Side-chain replacements in a minibinder against urease subunit beta

The target was urease subunit beta from Marinobacter nauticus: MIPGEYQLKDGDIELCAGRERIQLDVGNTGDRPVQIGSHYHFAEANPALDFDRVKVRGYRLDVAAGTAIRFEPGQTRSVTLIPFAGTREIYGFRGEVMGSLDSTN

The starting design was a helical minibinder of 94 residues: SKRFEGSPRARRRFLRQARELQRLAVGREAREAWRRVRRAARDPGRPLREVYELSDDAMDRAVQRSGTPRLERAHTRLMRRLLRDFGLNLAELQ

Folding the sequences together gives this model.
């Protein structure tokens, strides 16, 4: 439990409260490096990266804004993901998710 | 606790970049988030961490509506200004 979570009912919770993070292993099955930026919708990352994409809909890398993680060819590395703040509706990436993130079908 | 002060030129450049991000944003929620960044950035007494956190949140909301390379490049430029022109220390954010 994160000490600030008792503020979950406040509008500022999306800025200050701990968001549920998930850890997962990501493997680069391709023959070229792949770099994923901090705010990219991780579920839509380069198909060469092997991981459960449904599990991470609405998540991005938990790294400093404007930075990135690089996956070398054949590399598997553990990353931490954090959910996007806001309404959780995603448009405009590869079009793989349109509409509410809380709809799984 | 560093403040968002920098030189007047640095602040004008940051505000101009934040305005560009607001203009690129799709949807009311994202545009309002960038407006909050701009309001905070007009106050040189504002904690630097707060300006960073508002910008991070605004980008979260913006990319959910329109995640384009242009938006990402504009955001990267904004973050570089916080590092270079205002002394943001990434290690202290963790």
């Amino acid at each position: 439990m994160i000490p600030g979570e008792y503020q979950l009912k406040d509008g500022d919770i999306e800025l200050c409260a701990g968001r549920e993070r998930i850890q997962l292993d990501v493997g680069n099955t391709g023959d070229r490096p792949v770099q994923i930026g901090s705010h990219y919708h991780f579920a839509e990352a380069n198909p060469a990266l092997d991981f459960d994409r449904v599990k991470v809909r609405g998540y991005r890398l938990d790294v400093a804004a404007g930075t990135a993680i690089r996956f070398e060819p054949g590399q598997t590395r553990s990353v931490t993901l954090i959910p996007f703040a806001g309404t959780r509706e995603i448009y405009g990436f590869r079009g793989e998710v349109m509409g509410s993130l809380d709809s799984t079908n | 606790s560093k403040r968002f002060e920098g030189s007047p030129r640095a602040r004008r450049r940051f505000l101009r970049q934040a305005r560009e991000l607001q203009r690129l944003a799709v949807g009311r929620e994202a545009r309002e988030a960038w407006r909050r960044v701009r309001r905070a950035a007009r106050d040189p007494g504002r904690p630097l961490r707060e300006v960073y956190e508002l910008s991070d949140d605004a980008m979260d909301r913006a990319v959910q509506r329109s995640g384009t390379p242009r938006l990402e490049r504009a955001h990267t430029r904004l973050m570089r200004r916080l590092l270079r022109d205002f002394g943001l220390n990434l290690a202290e954010l963790q």

The site lay mostly on target loops. It included H39, the basic residues R19 and R60, the small residues A65 and G66, and a stretch from F84 to F93 that offered both aromatic rings and exposed backbone. The binder met it chiefly through helix 3, with support from helices 2 and 4. All structures and binding outcomes described here were computed, and none was measured in an experiment. Each trial modified the best design so far, called the incumbent, and was compared with it.

Trial 1 changed E to S at position 29, R to Y at position 61 and R to M at position 65. Afterward the binder showed a large predicted loss in affinity. In the starting design, binder E29 had hydrogen-bonded to target T87, binder R61 had formed a salt bridge with target E14, and binder R65 had rested against target Y91. The variant could not be placed reliably on the target. Lost polar contacts were a plausible cause, but no single replacement could be blamed.

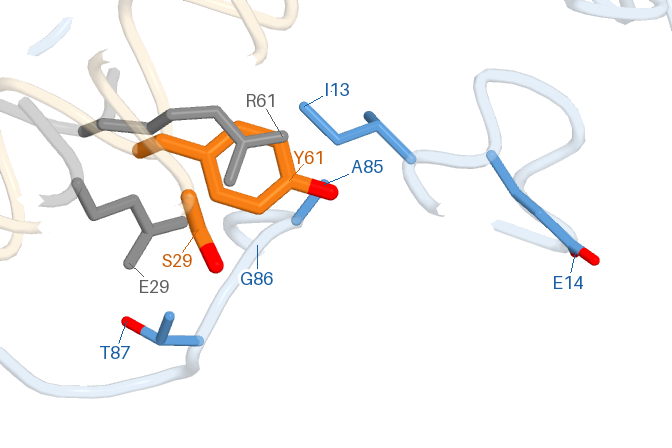
R to Y at position 61 and E to S at position 29 near target E14, G86 and T87, with old side chains in gray, new ones in orange and target residues in blue. Throughout, dashed lines are the polar contacts of just the one model drawn; some don't hold up in repeat predictions, and the text doesn't count them.

Trial 2 combined T to Q at position 76, M to N at position 79 and L to S at position 90, which made the design bind worse in the prediction. Binder M79, in helix 4, had covered target A65 and G66, whereas asparagine reached only G66. Binder Q76 merely grazed the target, and S90 in the terminal loop settled against target T67. A shorter, polar side chain at position 79 may have suited this small nonpolar patch poorly. The starting design was retained.

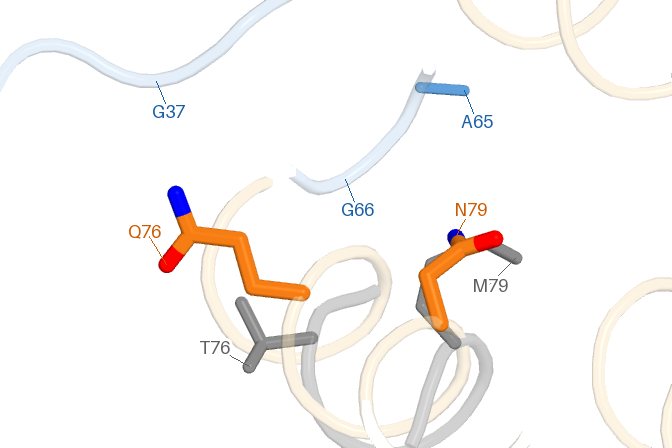
M to N at position 79 and T to Q at position 76, with target G37, A65 and G66.

Trial 3 introduced D to T at position 56, M to H at position 59 and S to L at position 66. For this binder, the set greatly hindered predicted binding. In helix 3, D56 had formed a salt bridge with target R60 and hydrogen-bonded to target H39, against which binder M59 also lay. No dependable bound arrangement emerged for the variant. Threonine lacks the charge needed for that salt bridge, which may have contributed.

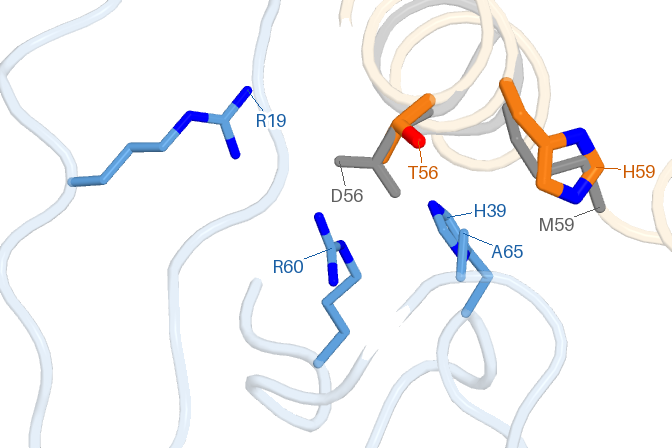
D to T at position 56 and M to H at position 59, with target H39, R60 and A65.

Trial 4 changed V to W at position 63. As far as predicted binding went, the replacement was detrimental. Binder V63 had nestled among target H39, F84 and F93, and with tryptophan the binder's placement became uncertain. The indole ring was probably too large for a space that accommodated valine.

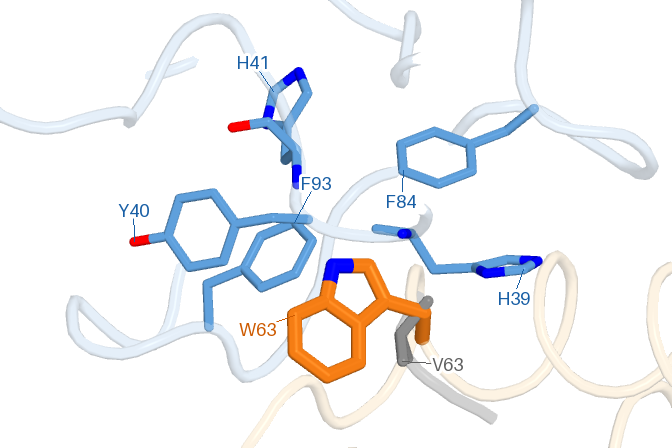
V to W at position 63, with target H39, F84 and F93.

Trial 5 changed G to W at position 67, after which the binder showed a large gain in predicted affinity. Glycine, in the loop following helix 3, had only brushed target Y91, G92 and F93. Tryptophan packed against target Y40 and F93, and burial of these aromatic surfaces likely outweighed the loss of a hydrogen bond between binder D60 and target H39. Unlike position 63, this loop position apparently had room for a large ring. The variant became the incumbent.

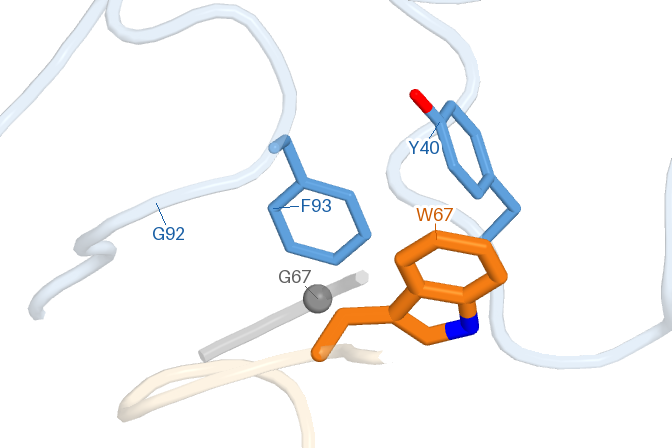
G to W at position 67, with target Y40, G92 and F93.

Trial 6 paired S to G at position 1 with D to A at position 57, and the design was predicted to bind worse. Position 1 had no lasting target contact in either form. Binder D57 had touched target L15, which alanine failed to do. The binder also shifted, and its V63 lost contact with target H39 and F93. This suggested that D57 helped seat helix 3, although it was not tested alone.

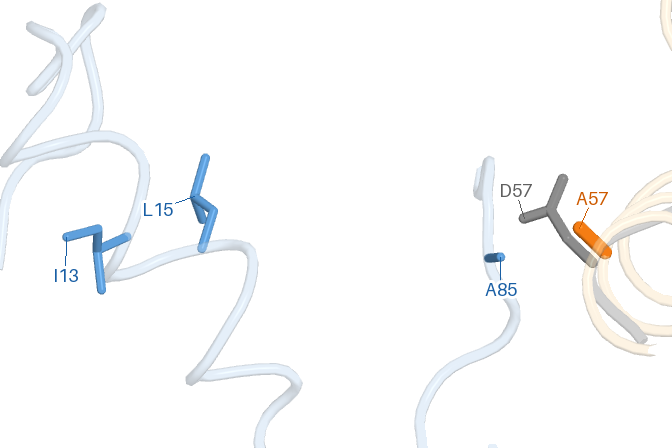
D to A at position 57, with target I13, L15 and A85.

Trial 7 changed D to E at position 60 and R to A at position 61. For this binder, the pair was about neutral for predicted binding. Binder E60 preserved the salt bridges to target R19 and R60 and the hydrogen bond to the backbone of target A85, so a longer acid seemed acceptable. Binder A61 gave up the arginine's contacts with target I13 and G86 at no evident net cost. Neither replacement was carried forward.

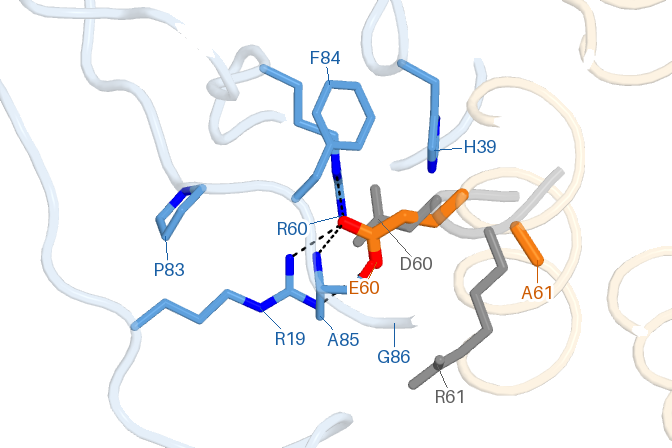
D to E at position 60 and R to A at position 61, with target R19, R60, A85 and G86.

Trial 8 combined E to R at position 29, E to V at position 50 and Q to R at position 64. In terms of computed binding, the combination was strongly detrimental. Binder Q64 had lain against target F84 and I90 while hydrogen-bonding to the backbone of target A85 and R88. Binder E29 and E50 had contacted target T87 and Y6, respectively. The variant had no reliable placement. Arginine may have fitted poorly where the glutamine amide had sat, but the removal of the acids could also have mattered.

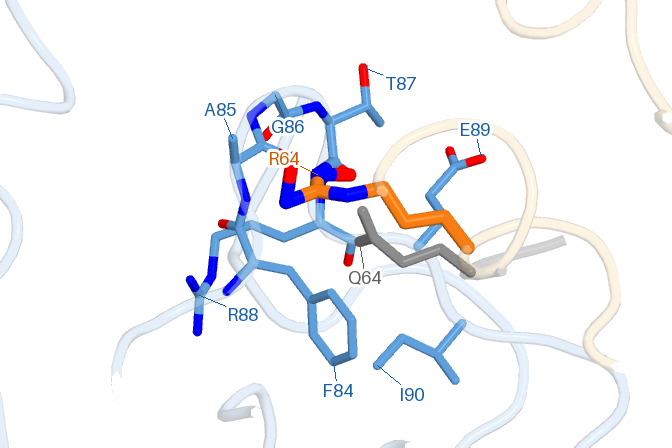
Q to R at position 64, with target F84, A85, R88 and I90.

Trial 9 changed T to V at position 76, L to V at position 83 and R to D at position 84, all in helix 4. The binder then showed a slight gain in predicted affinity. Where threonine had scarcely reached target G66, binder V76 packed against it, and the binder shifted on the target. Positions 83 and 84 made no steady contact before or after. Exchanging a hydroxyl for a methyl group may have improved the fit, though that effect was not isolated. All three replacements entered the incumbent.

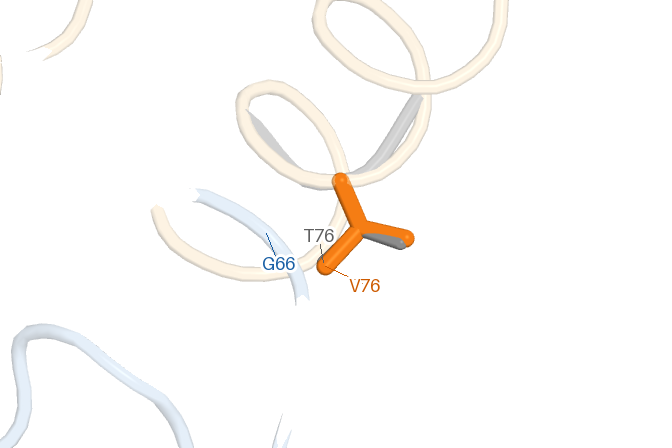
T to V at position 76 beside target G66, with the old binder superimposed on the new pose.

Trial 10 introduced R to S at position 28, V to I at position 76 and E to A at position 92, and the design was predicted to bind about as well as before. Binder I76 met target G66 as valine had, while positions 28 and 92 stayed out of regular contact. The extra carbon appeared to add little, and the incumbent stood.

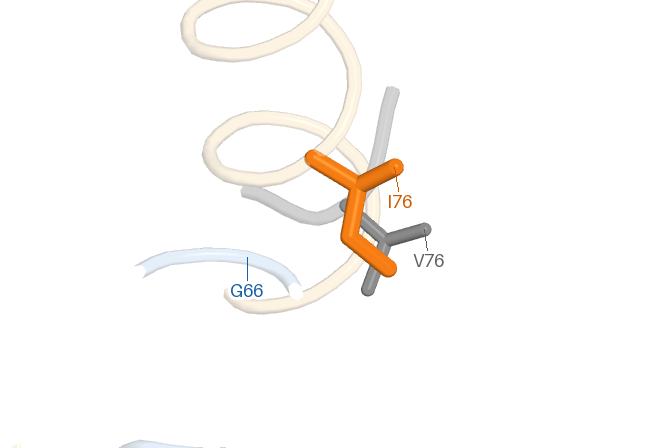
V to I at position 76, with target G66.

Trial 11 changed D to T at position 56, M to Y at position 59 and T to Y at position 68. For this binder, these replacements severely hindered modelled binding. Binder T56 still touched target A65 but lost the aspartate's hydrogen bonding to target H39 and its salt bridge with target R60. Binder Y59 remained against target H39, and binder Y68 found no stable partner. Both trials containing T56 had thus fared badly, which pointed to a need for the acid, although both had also altered position 59.

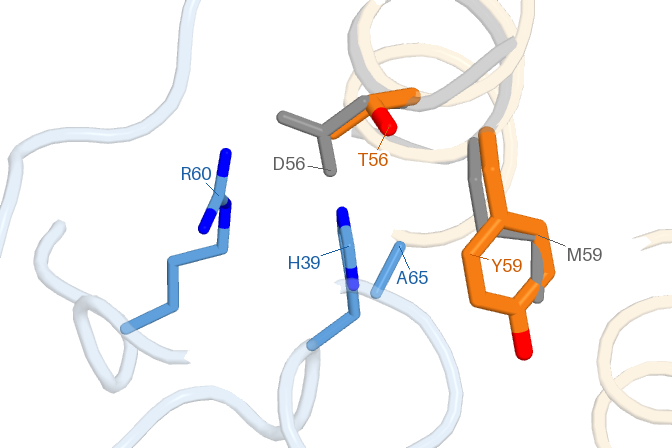
D to T at position 56 and M to Y at position 59 near target H39, R60 and A65, with the old binder superimposed on the new pose.

Trial 12 paired V to I at position 76 with D to R at position 84. As far as predicted binding went, the pair was roughly neutral, and it was not adopted. Isoleucine again lay against target G66, and the restored arginine made no persistent contact. Binder D84 was therefore unlikely to have driven the gain in trial 9.

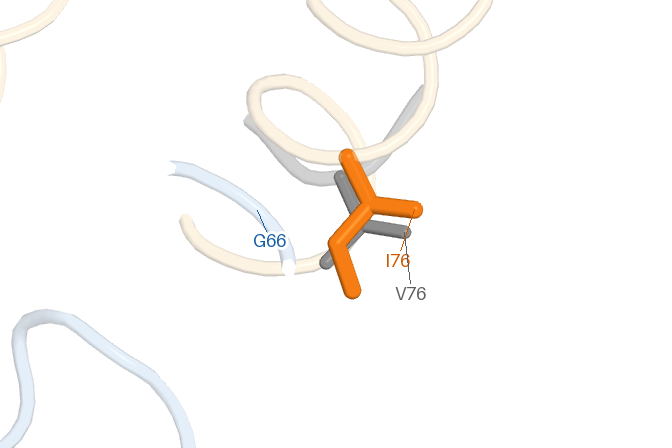
V to I at position 76, next to target G66.

Trial 13 changed Q to I at position 64 and W to Y at position 67, after which the binder showed a predicted loss in affinity relative to the incumbent. Binder I64 packed along target F84, G86, T87 and I90 but could not reproduce the amide's hydrogen bonds to the backbone of target A85 and R88. Binder Y67 kept the contacts with target Y40 and F93. New backbone hydrogen bonding to target G92 evidently did not compensate.

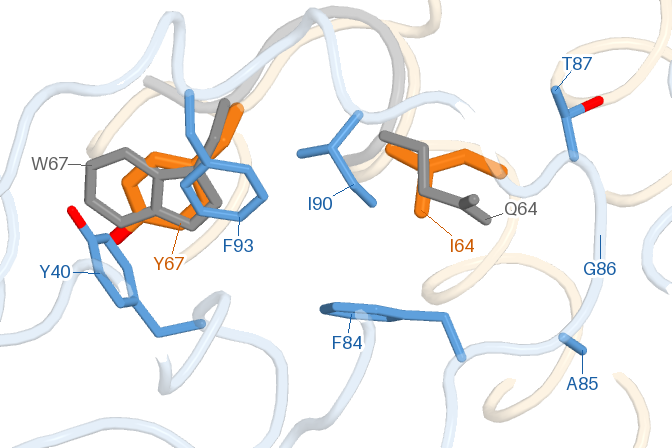
Q to I at position 64 and W to Y at position 67, with target Y40, F84, I90 and F93.

Trial 14 changed only W to I at position 67, which made the design bind far worse in the prediction. Isoleucine still touched target Y40 and F93, so the contact partners alone did not explain the loss. A compact, branched side chain presumably covered those rings less well than a broad aromatic face. W67 was retained.

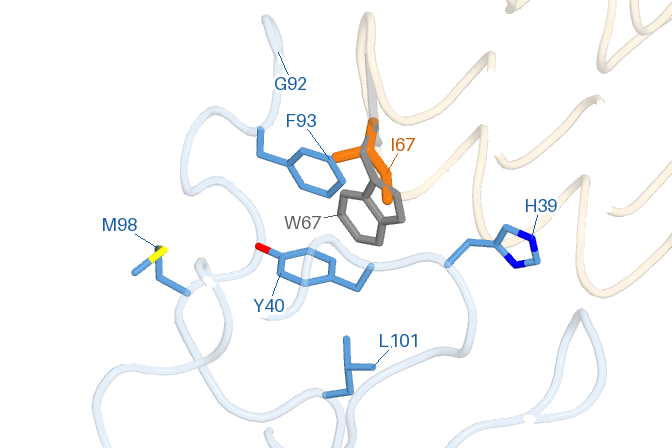
W to I at position 67, with target Y40, G92 and F93.

Trial 15 changed E to D at position 29. For this binder, the replacement was essentially neutral for computed binding. In the incumbent, this helix 2 glutamate only skimmed target G86 and T87, while aspartate rested on T87. The position appeared to accept either acid, and the incumbent was unchanged.

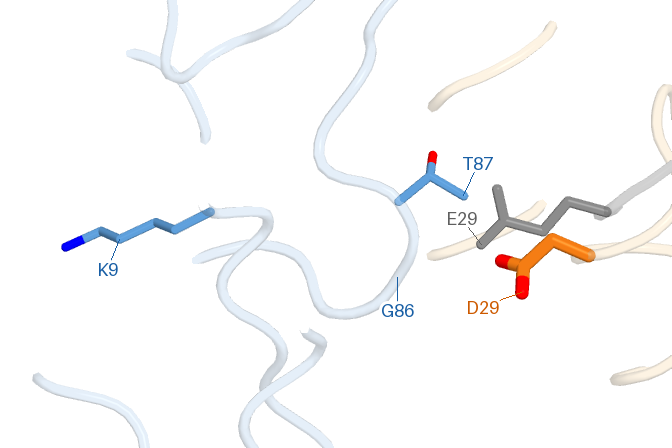
E to D at position 29, with target K9, G86 and T87.

Trial 16 combined A to P at position 30 with H to F at position 75. Where predicted binding was concerned, the pair was slightly beneficial. Binder F75 kept the histidine's contacts with target H39 and A65 and extended to G66. Position 30 had no sustained target contact in either form. A more hydrophobic ring plausibly suited the patch, but an effect of proline on helix 2 could not be excluded. Both replacements were carried forward.

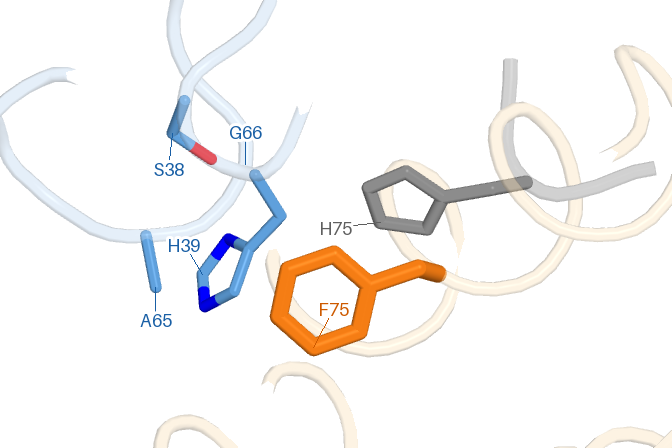
H to F at position 75, with target H39, A65 and G66.

Trial 17 introduced D to Y at position 57, V to D at position 63 and S to L at position 66. The binder then showed a large drop in predicted affinity. Binder D63 stayed beside target H39 but lost target F84 and F93, and binder Y57 traded target L15 for I13, A85 and G86. Binder L66 hardly reached target Y91. The whole binder moved, parting its W67 from target Y40. A charge in the aromatic surroundings of position 63 was a likely contributor, though it was not tested separately.

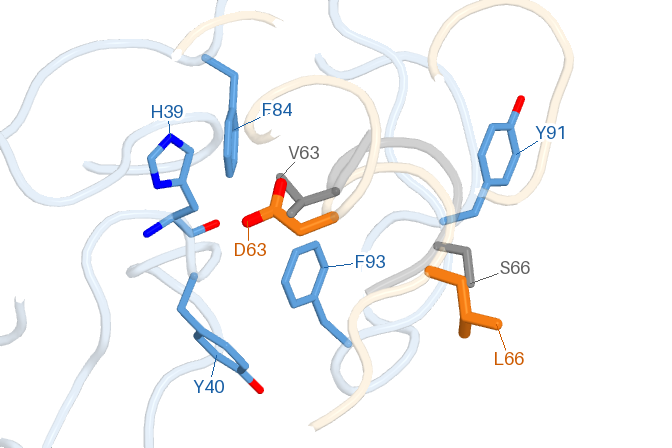
V to D at position 63 and S to L at position 66, with target H39, F84, Y91 and F93.

Trial 18 paired Q to M at position 64 with W to Y at position 67, and the design was predicted to bind much like the incumbent, which was kept. Binder M64 lost the side-chain hydrogen bonds but lay along target F84, G86, T87 and I90, while binder Y67 held target Y40 and F93. As the binder shifted, its E29 gained hydrogen bonds to target T87 and its D60 lost the salt bridge to target R19. Comparison with trial 13 suggested that flexible methionine fitted better than branched isoleucine, although the two trials began from different incumbents.

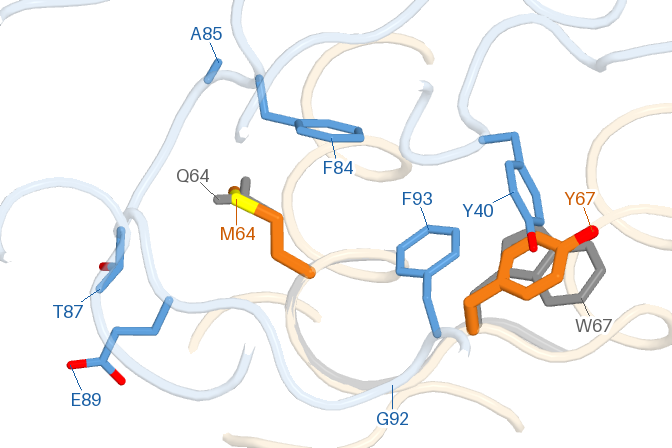
Q to M at position 64 and W to Y at position 67, with target Y40, F84, T87 and F93.

The best design overall came from trial 16: SKRFEGSPRARRRFLRQARELQRLAVGREPREAWRRVRRAARDPGRPLREVYELSDDAMDRAVQRSWTPRLERAFVRLMRRLVDDFGLNLAELQ

It carried A to P at position 30, G to W at position 67, H to F at position 75, T to V at position 76, L to V at position 83 and R to D at position 84. Its interface was modelled with confidence, and its predicted binding was far better than that of the starting design.

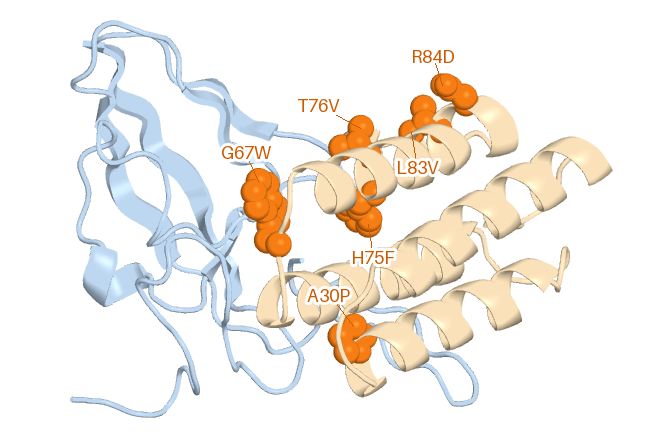
The final complex, with the target in pale blue, the binder in pale orange and side chains that differ from the start as orange spheres.

The predictions favored an interface carried by binder helix 3 and the loop after it. The clearest preference was for a large aromatic side chain at position 67 against target Y40 and F93, with tryptophan best supported and tyrosine tolerated in one combination. They also favored aspartate at position 56 for target H39 and R60, either acid at position 60 for target R19 and R60, and a small hydrophobic residue at position 63. Glutamine at position 64 engaged the target backbone, with methionine a possible alternative, and binder M59 and D57 rested on target H39 and L15, respectively. On weaker evidence, nonpolar residues at positions 75, 76 and 79 suited the patch around target A65 and G66.

The predictions disfavored tryptophan at binder position 63 and glycine or isoleucine at position 67. Combined replacements further suggested avoiding a charge at position 63, loss of the acid at position 56 or 57, arginine or isoleucine at position 64, and a short polar side chain at position 79.